# Edits to a minibinder against Glr2111

The target was the Glr2111 protein from Cyanophyceae.

Target sequence: MKISLDQVAPVPVTHDPRLNKRVLVKDADARSNLKMLNHARMEPGESFRAHSHASMEEVFYFLEGQGEFCLGDQYLTVSAGDCVLVSAGTAQSCCNTGTRPLVFLAFGVAL

Starting binder sequence: SEDEEAERLVKRLVKEFEEIAERKGSVEDFEELERKALKAVKKEKSADRRVRLGRLLIRISFALGELAGLFGDENAHF

In silico complex, binder last:
Amino acid sequence: MKISLDQVAPVPVTHDPRLNKRVLVKDADARSNLKMLNHARMEPGESFRAHSHASMEEVFYFLEGQGEFCLGDQYLTVSAGDCVLVSAGTAQSCCNTGTRPLVFLAFGVAL
Amino acid sequence: SEDEEAERLVKRLVKEFEEIAERKGSVEDFEELERKALKAVKKEKSADRRVRLGRLLIRISFALGELAGLFGDENAHF
Repeated sequence: MKISLDQVAPVPVTHDPRLNKRVLVKDADARSNLKMLNHARMEPGESFRAHSHASMEEVFYFLEGQGEFCLGDQYLTVSAGDCVLVSAGTAQSCCNTGTRPLVFLAFGVAL
Repeated sequence: SEDEEAERLVKRLVKEFEEIAERKGSVEDFEELERKALKAVKKEKSADRRVRLGRLLIRISFALGELAGLFGDENAHF
């Protein structure tokens, strides 16, 4: 299957409905433990509620912008080309600390 | 100066977070601080102060996430 970003309408993020995402790959589309692949955009100053997943790994790949990503108790500066692996059970949050949109892919794999 | 005022604001907001956290404040306390911090970061011209305000917003997001029970919530993904 092929999905183009411009064909997908944004939807609210469940845990933080002030934010939007575009769902590119859903759980039902995959035969593997892939749970989702989403595209997201955060405006300057936006952050998401911190959370963790007991039985899923989540990967962020940053496409544009600059932000601060909190991985457990570590702060990481993130920008285009950076990849963050969030292991199951590790807390995560992020804030767009730049002046341009922070754009990333996020995908999750169930354990 | 404008720089000194901005520096005092960042320090005051961080201190407010610490005070709210120390007294185990409410969701409403943290949400009010979140609004103040967001307003400050949108106006901030210094990259260093934007990072410090962003980290404060993350700390607030951790407090709110804990109070909302989001740690271990499989539905809380992007």

All structures and binding effects described here came from a prediction model, and none was measured in a laboratory.

## Design 1

Changing binder glutamate 34 to aspartate and glycine 72 to proline sent computed binding down. Asp34, in helix 2, kept the salt bridge with target Arg18. Gly72, in the binder's C-terminal loop, had made backbone hydrogen bonds with target Ser52, whereas Pro72 only rested against target Ala54. Proline has no amide hydrogen and restricts the backbone, making it the likelier cause, though it was not tested alone.

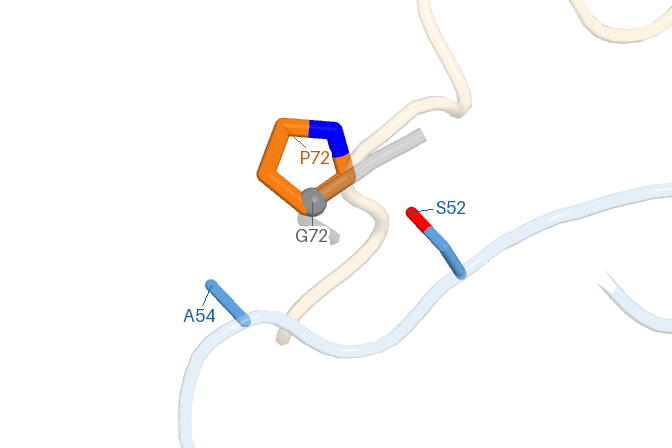
Glycine 72 to proline beside target Ser52 and Ala54, with the old side chain gray, the new one orange and target residues blue. These views use one predicted model apiece and draw its polar contacts as dashes; the text follows the consensus of the predictions, so the two can differ.

## Design 2

Valine 51 to threonine and arginine 59 to valine, both in helix 3, left computed binding about level. Threonine, similar in shape to valine, still lay against target Glu68. Position 59 only grazed target Tyr75 with either side chain.

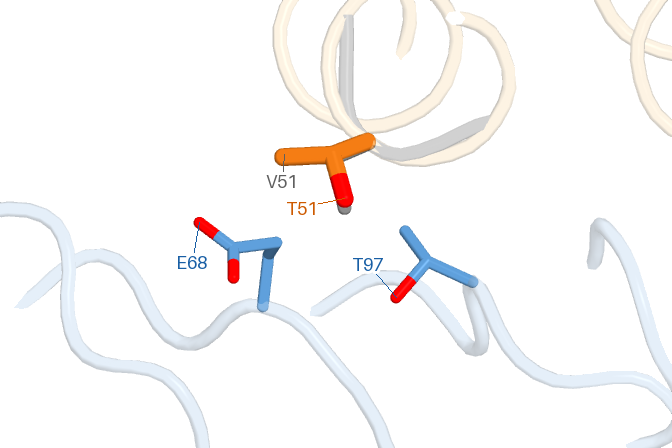
Valine 51 to threonine, with target Glu68 and Thr97.

## Design 3

Arginine 55 to glutamate and phenylalanine 62 to isoleucine, in helix 3, were predicted to impair binding severely. The salt bridge from Arg55 to target Glu68 gave way to a pairing of negative charges. Phe62 had reached target Ala50, Cys70, Ala91 and Ser93, but the shorter isoleucine reached only Ala50. Repulsion and lost packing could each have contributed.

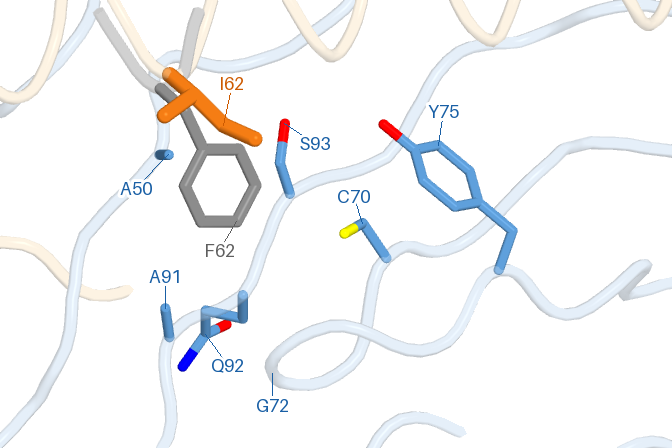
Phenylalanine 62 to isoleucine, with target residues including Ala50, Cys70, Ala91 and Ser93.

## Design 4

Computed binding went down with phenylalanine 71 to leucine. This loop position still met target Ala50 and His51 but no longer reached Ala91. Since leucine is also hydrophobic, the ring's size and shape probably mattered.

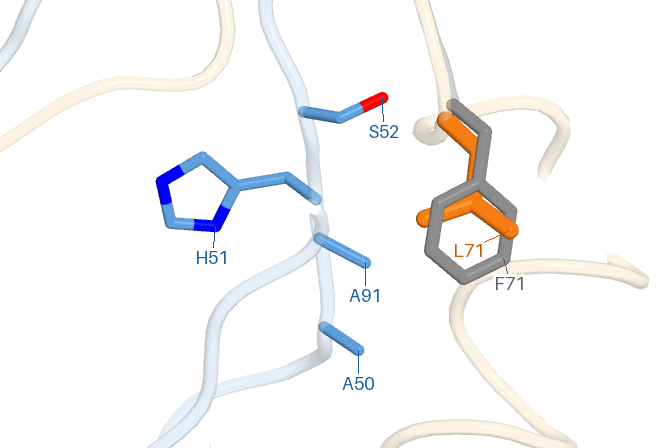
Phenylalanine 71 to leucine, with target Ala50, His51, Ser52 and Ala91.

## Design 5

Valine 41 to isoleucine, in helix 2, was predicted to improve binding. Valine had only brushed target Gly45, while isoleucine settled against both Gly45 and Thr97. The extra carbon probably closed a small gap over the glycine, which has no side chain to fill it. This design replaced the starting binder as the current lead.

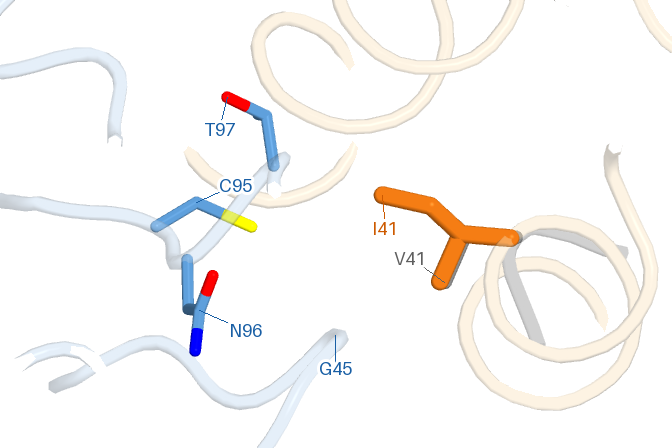
Valine 41 to isoleucine, with target Gly45, Cys95, Asn96 and Thr97.

## Design 6

With aspartate 3 to alanine and leucine 38 to lysine, computed binding went up. Position 3, in helix 1, had no lasting contact with the target before or after. In helix 2, Lys38 gave up leucine's packing against target Gly45 and sat near the similarly charged target Arg18. These contacts did not explain the gain. Both edits were carried into the current lead.

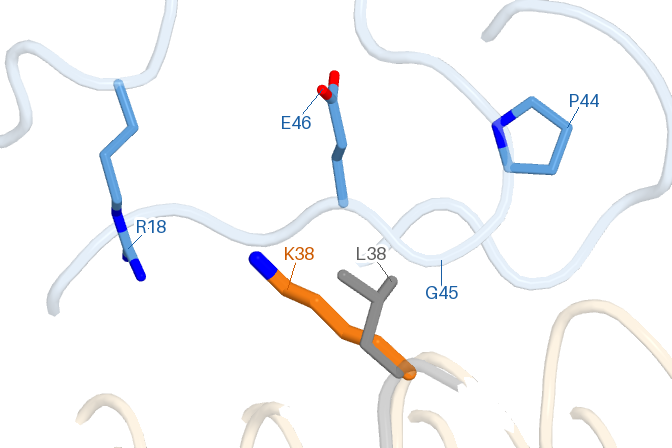
Leucine 38 to lysine, with target Arg18, Pro44, Gly45 and Glu46.

## Design 7

Arginine 59 to methionine and glutamate 74 to aspartate made little difference to computed binding. Position 59 remained at the fringe of target Tyr75. In the loop, Asp74 lost packing against target His53 and Ala54 but kept hydrogen bonds to the backbone of Ala54 and Ser55, which may have been enough.

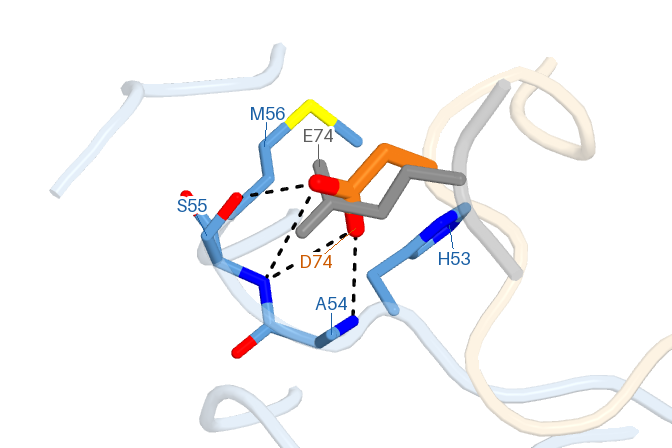
Glutamate 74 to aspartate, with target His53, Ala54, Ser55 and Met56.

## Design 8

The pair glutamate 34 to lysine and leucine 57 to alanine was predicted to improve binding. Lys34 traded the salt bridge with target Arg18 for one with target Asp16, and lay against target Ser47, hydrogen bonding to its backbone. Binder Glu31 took over Arg18, and binder Lys38 moved against target Glu46. Ala57, in helix 3, still touched target Cys95.

Better charge pairing along helix 2 was a plausible reason, but the smaller residue at 57 may also have helped. The current lead took on both edits.

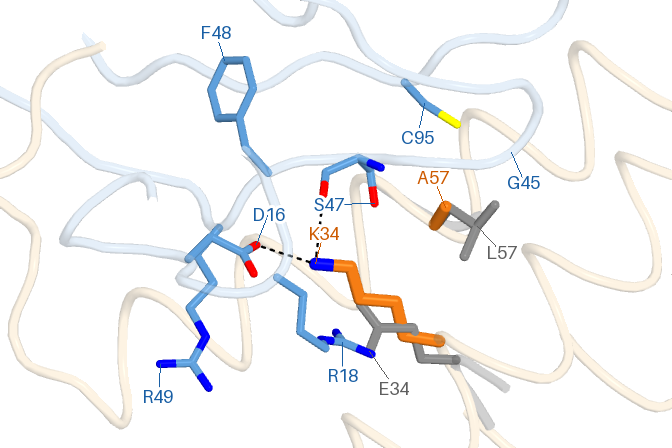
Glutamate 34 to lysine and leucine 57 to alanine, with target residues including Asp16, Arg18, Ser47 and Cys95.

## Design 9

Computed binding held roughly steady after glutamate 31 to glutamine and lysine 38 to serine, both in helix 2. Gln31 lost the salt bridges to target Arg18 and Arg49. Ser38 lost the one to target Glu46 but hydrogen bonded to the backbone of target Gly45. Either those charge pairs contributed little or new hydrogen bonding offset their loss.

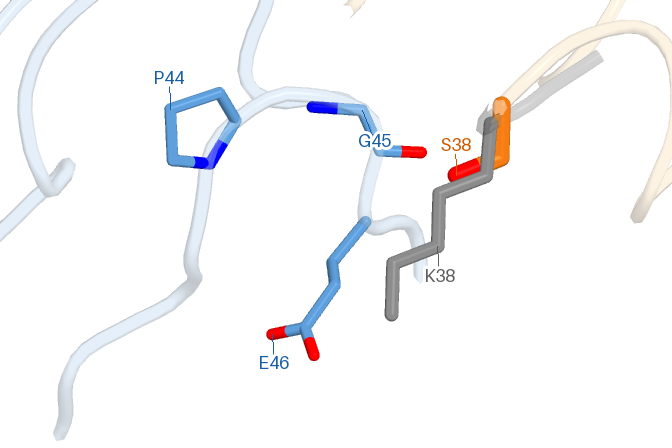
Lysine 38 to serine, with target Pro44, Gly45 and Glu46.

## Design 10

On its own, glutamate 74 to aspartate had no clear effect on computed binding. The shorter acid lost contact with target His53 but preserved the hydrogen bonds to target Ala54 and Ser55. As in design 7, those bonds appeared to matter more than side-chain length.

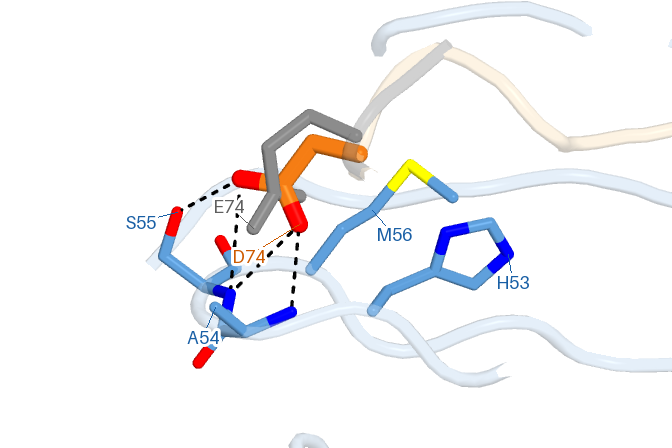
Glutamate 74 to aspartate, with target His53, Ala54, Ser55 and Met56.

## Design 11

Arginine 35 to glutamate, in helix 2, left computed binding essentially unchanged. A positive charge near target Arg18 became a salt bridge with it, which looked favorable. Water may have screened the interaction, and binder Glu31 already paired with that arginine.

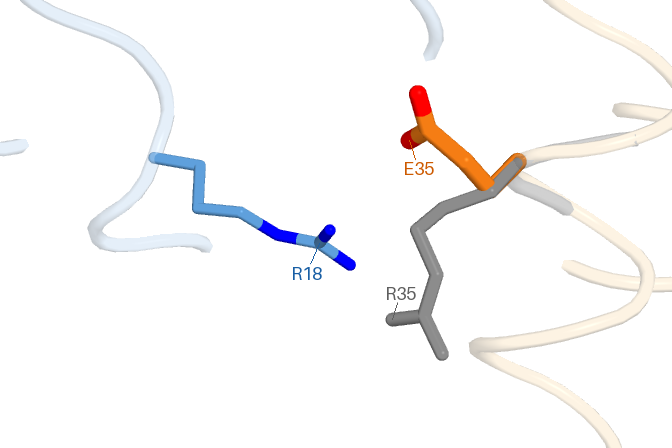
Arginine 35 to glutamate, with target Arg18.

## Design 12

The loop edits asparagine 75 to serine and histidine 77 to tyrosine were predicted to leave binding much as it was. Position 75 only skimmed target Thr14 either way. Tyr77 kept histidine's packing against target Met36 and Met56, and added contact with target His53 and a backbone hydrogen bond to target Lys21, without evident benefit.

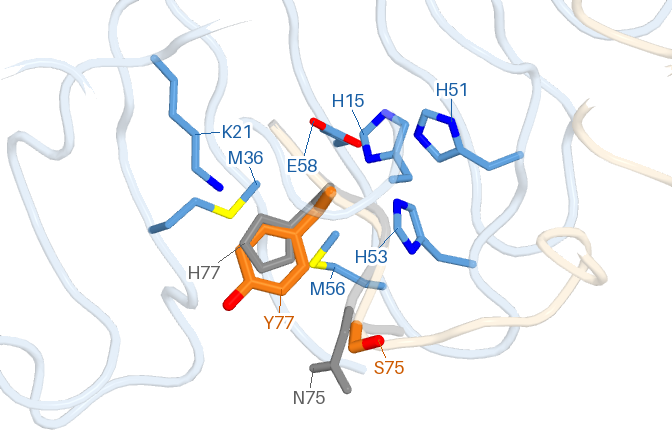
Histidine 77 to tyrosine and asparagine 75 to serine, with target residues including Lys21, Met36, His53 and Met56.

## Design 13

With histidine 77 to arginine, computed binding stayed about the same. Arginine also lay against target Met36 and Met56, and its backbone hydrogen bonded to target His15. Its long aliphatic stem could apparently stand in for a ring.

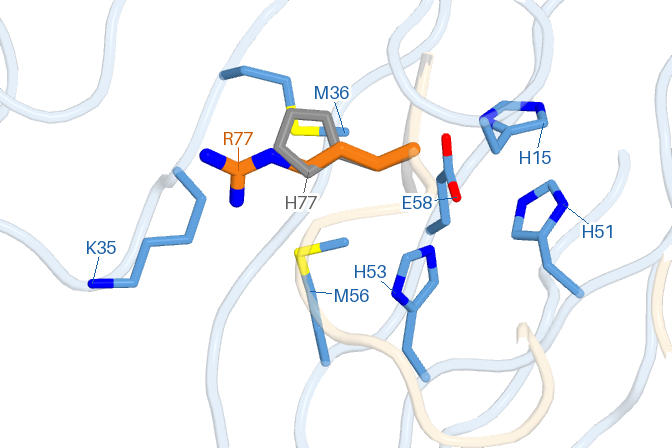
Histidine 77 to arginine, with target residues including His15, Met36 and Met56.

## Design 14

Phenylalanine 62 to serine, together with histidine 77 to leucine, lowered computed binding. Ser62 scarcely reached target Ala50 and lost target Cys70, Ala91 and Ser93. Leu77 kept target Met56 but not Met36, and backbone hydrogen bonds from binder Ala76 and Phe78 to target His51 and Glu58, respectively, disappeared. Removing the ring at 62 was a likely cost, echoing design 3, but neither design isolated it.

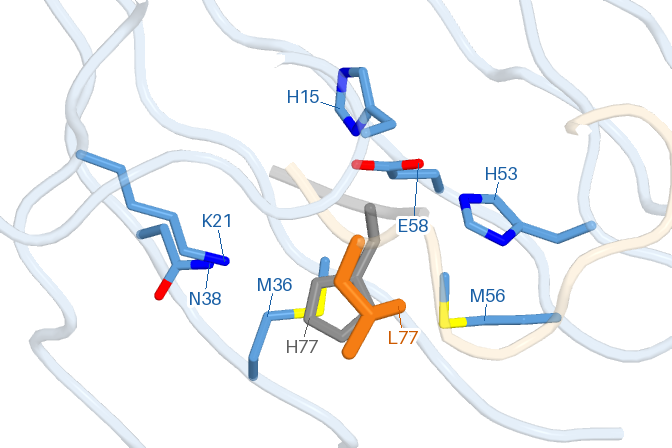
Histidine 77 to leucine, with target residues including Lys21, Met36 and Met56.

## Design 15

Isoleucine 41 to alanine and alanine 57 to isoleucine were predicted to impair binding. Ala41 no longer reached target Gly45, removing packing that had accompanied the gain in design 5. Ile57 touched target Cys95 just as alanine had, so its bulk added no new partner. Binder Lys34 also lost its packing against target Ser47. Either edit could have been responsible.

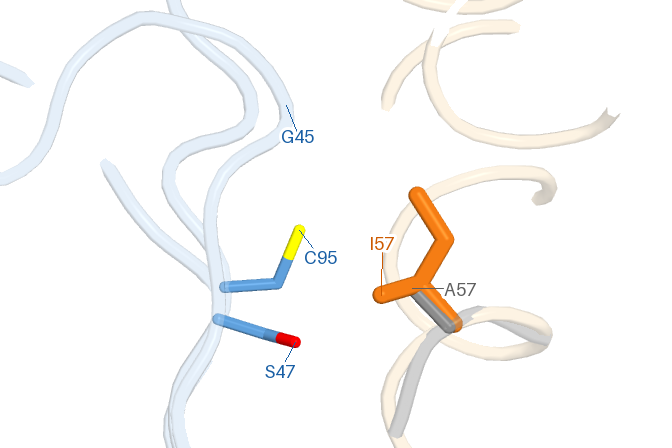
Alanine 57 to isoleucine, with target Gly45, Ser47 and Cys95.

## Design 16

Computed binding went down sharply with arginine 50 to asparagine and phenylalanine 71 to histidine. Asn50, in helix 3, kept the hydrogen bond to the backbone of target Thr97 but lost the packing there. His71 stayed against target His51 and hydrogen bonded to Ser52, yet lost Ala50 and Ala91. A smaller, polar ring probably suited these alanines poorly, consistent with design 4, although the edit at 50 may have shared the cost.

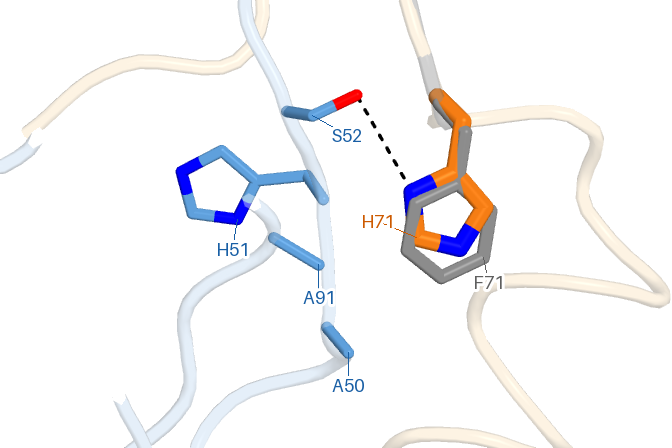
Phenylalanine 71 to histidine, with target Ala50, His51, Ser52 and Ala91.

## Design 17

Lysine 34 to glutamate with isoleucine 41 to phenylalanine brought computed binding down. Glu34 returned to target Arg18, abandoning target Asp16 and Ser47, and binder Glu31 lost its bridge to that arginine. Phe41 spread over target Pro44, Gly45 and Thr97. Undoing the arrangement from design 8 may have outweighed this wider contact, or the ring may itself have been too bulky.

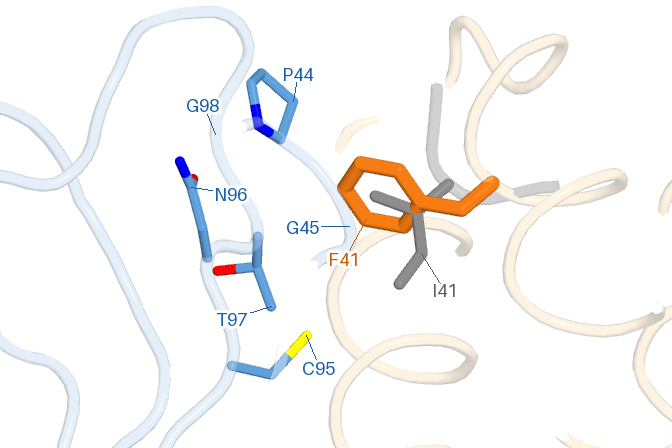
Isoleucine 41 to phenylalanine, with target residues including Pro44, Gly45 and Thr97.

## Design 18

Glycine 65 to alanine, in helix 3, was predicted to impair binding. Glycine had only grazed target Arg49 and Ala50, whereas the new methyl group pressed against Ala50. Hydrogen bonds from binder Ser61 to target Ser47 and from the backbone of binder Leu70 to target Ser52 were lost. The methyl probably acted as a wedge where the chains lay close.

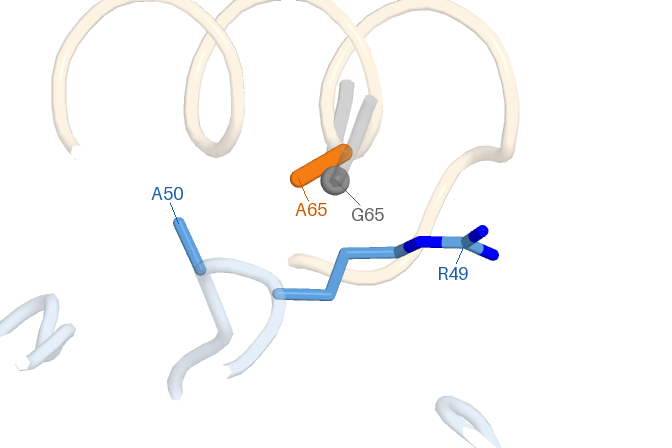
Glycine 65 to alanine, with target Arg49 and Ala50.

## The best design

Design 8 was the best overall, with a confidently modelled interface and computed binding far above that of the starting binder. It carried aspartate 3 to alanine, glutamate 34 to lysine, leucine 38 to lysine, valine 41 to isoleucine and leucine 57 to alanine.

Final binder sequence: SEAEEAERLVKRLVKEFEEIAERKGSVEDFEELKRKAKKAIKKEKSADRRVRLGRLAIRISFALGELAGLFGDENAHF

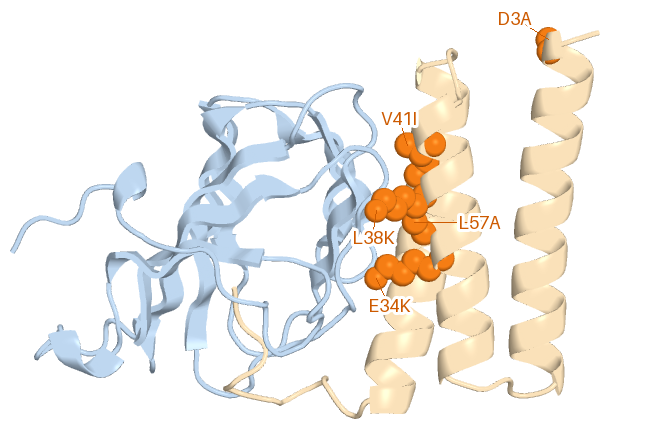
The whole final complex, with the target pale blue, the binder pale orange and side chains that differ from the start as orange spheres.

## What the predictions favored

The predictions favored phenylalanine at binder position 71 and, less directly, at 62, both reaching target Ala50 and Ala91. They favored glycine at 65, where space seemed tight, and probably at 72, where the backbone paired with target Ser52. Binder Ile58, Ser61, Leu70, Ala76 and Phe78 also carried much of the modelled interface but were never edited.

On helix 2, the best-supported gain was isoleucine at 41, a medium-sized hydrophobic residue over target Gly45. Lysine at 34, facing target Asp16, and arginine at 55, facing target Glu68, also looked preferable, though both were tested only alongside other edits. Alanine sufficed at 57. Positions 31, 35, 51, 59 and 75 tolerated the changes tried, 74 accepted either acid, and 77 accepted histidine, tyrosine or arginine.

The predictions argued against smaller or polar replacements for Phe62 and Phe71, added bulk at 65, proline at 72 and an acid at 55. An extra salt bridge or contact alone did not reliably raise computed binding.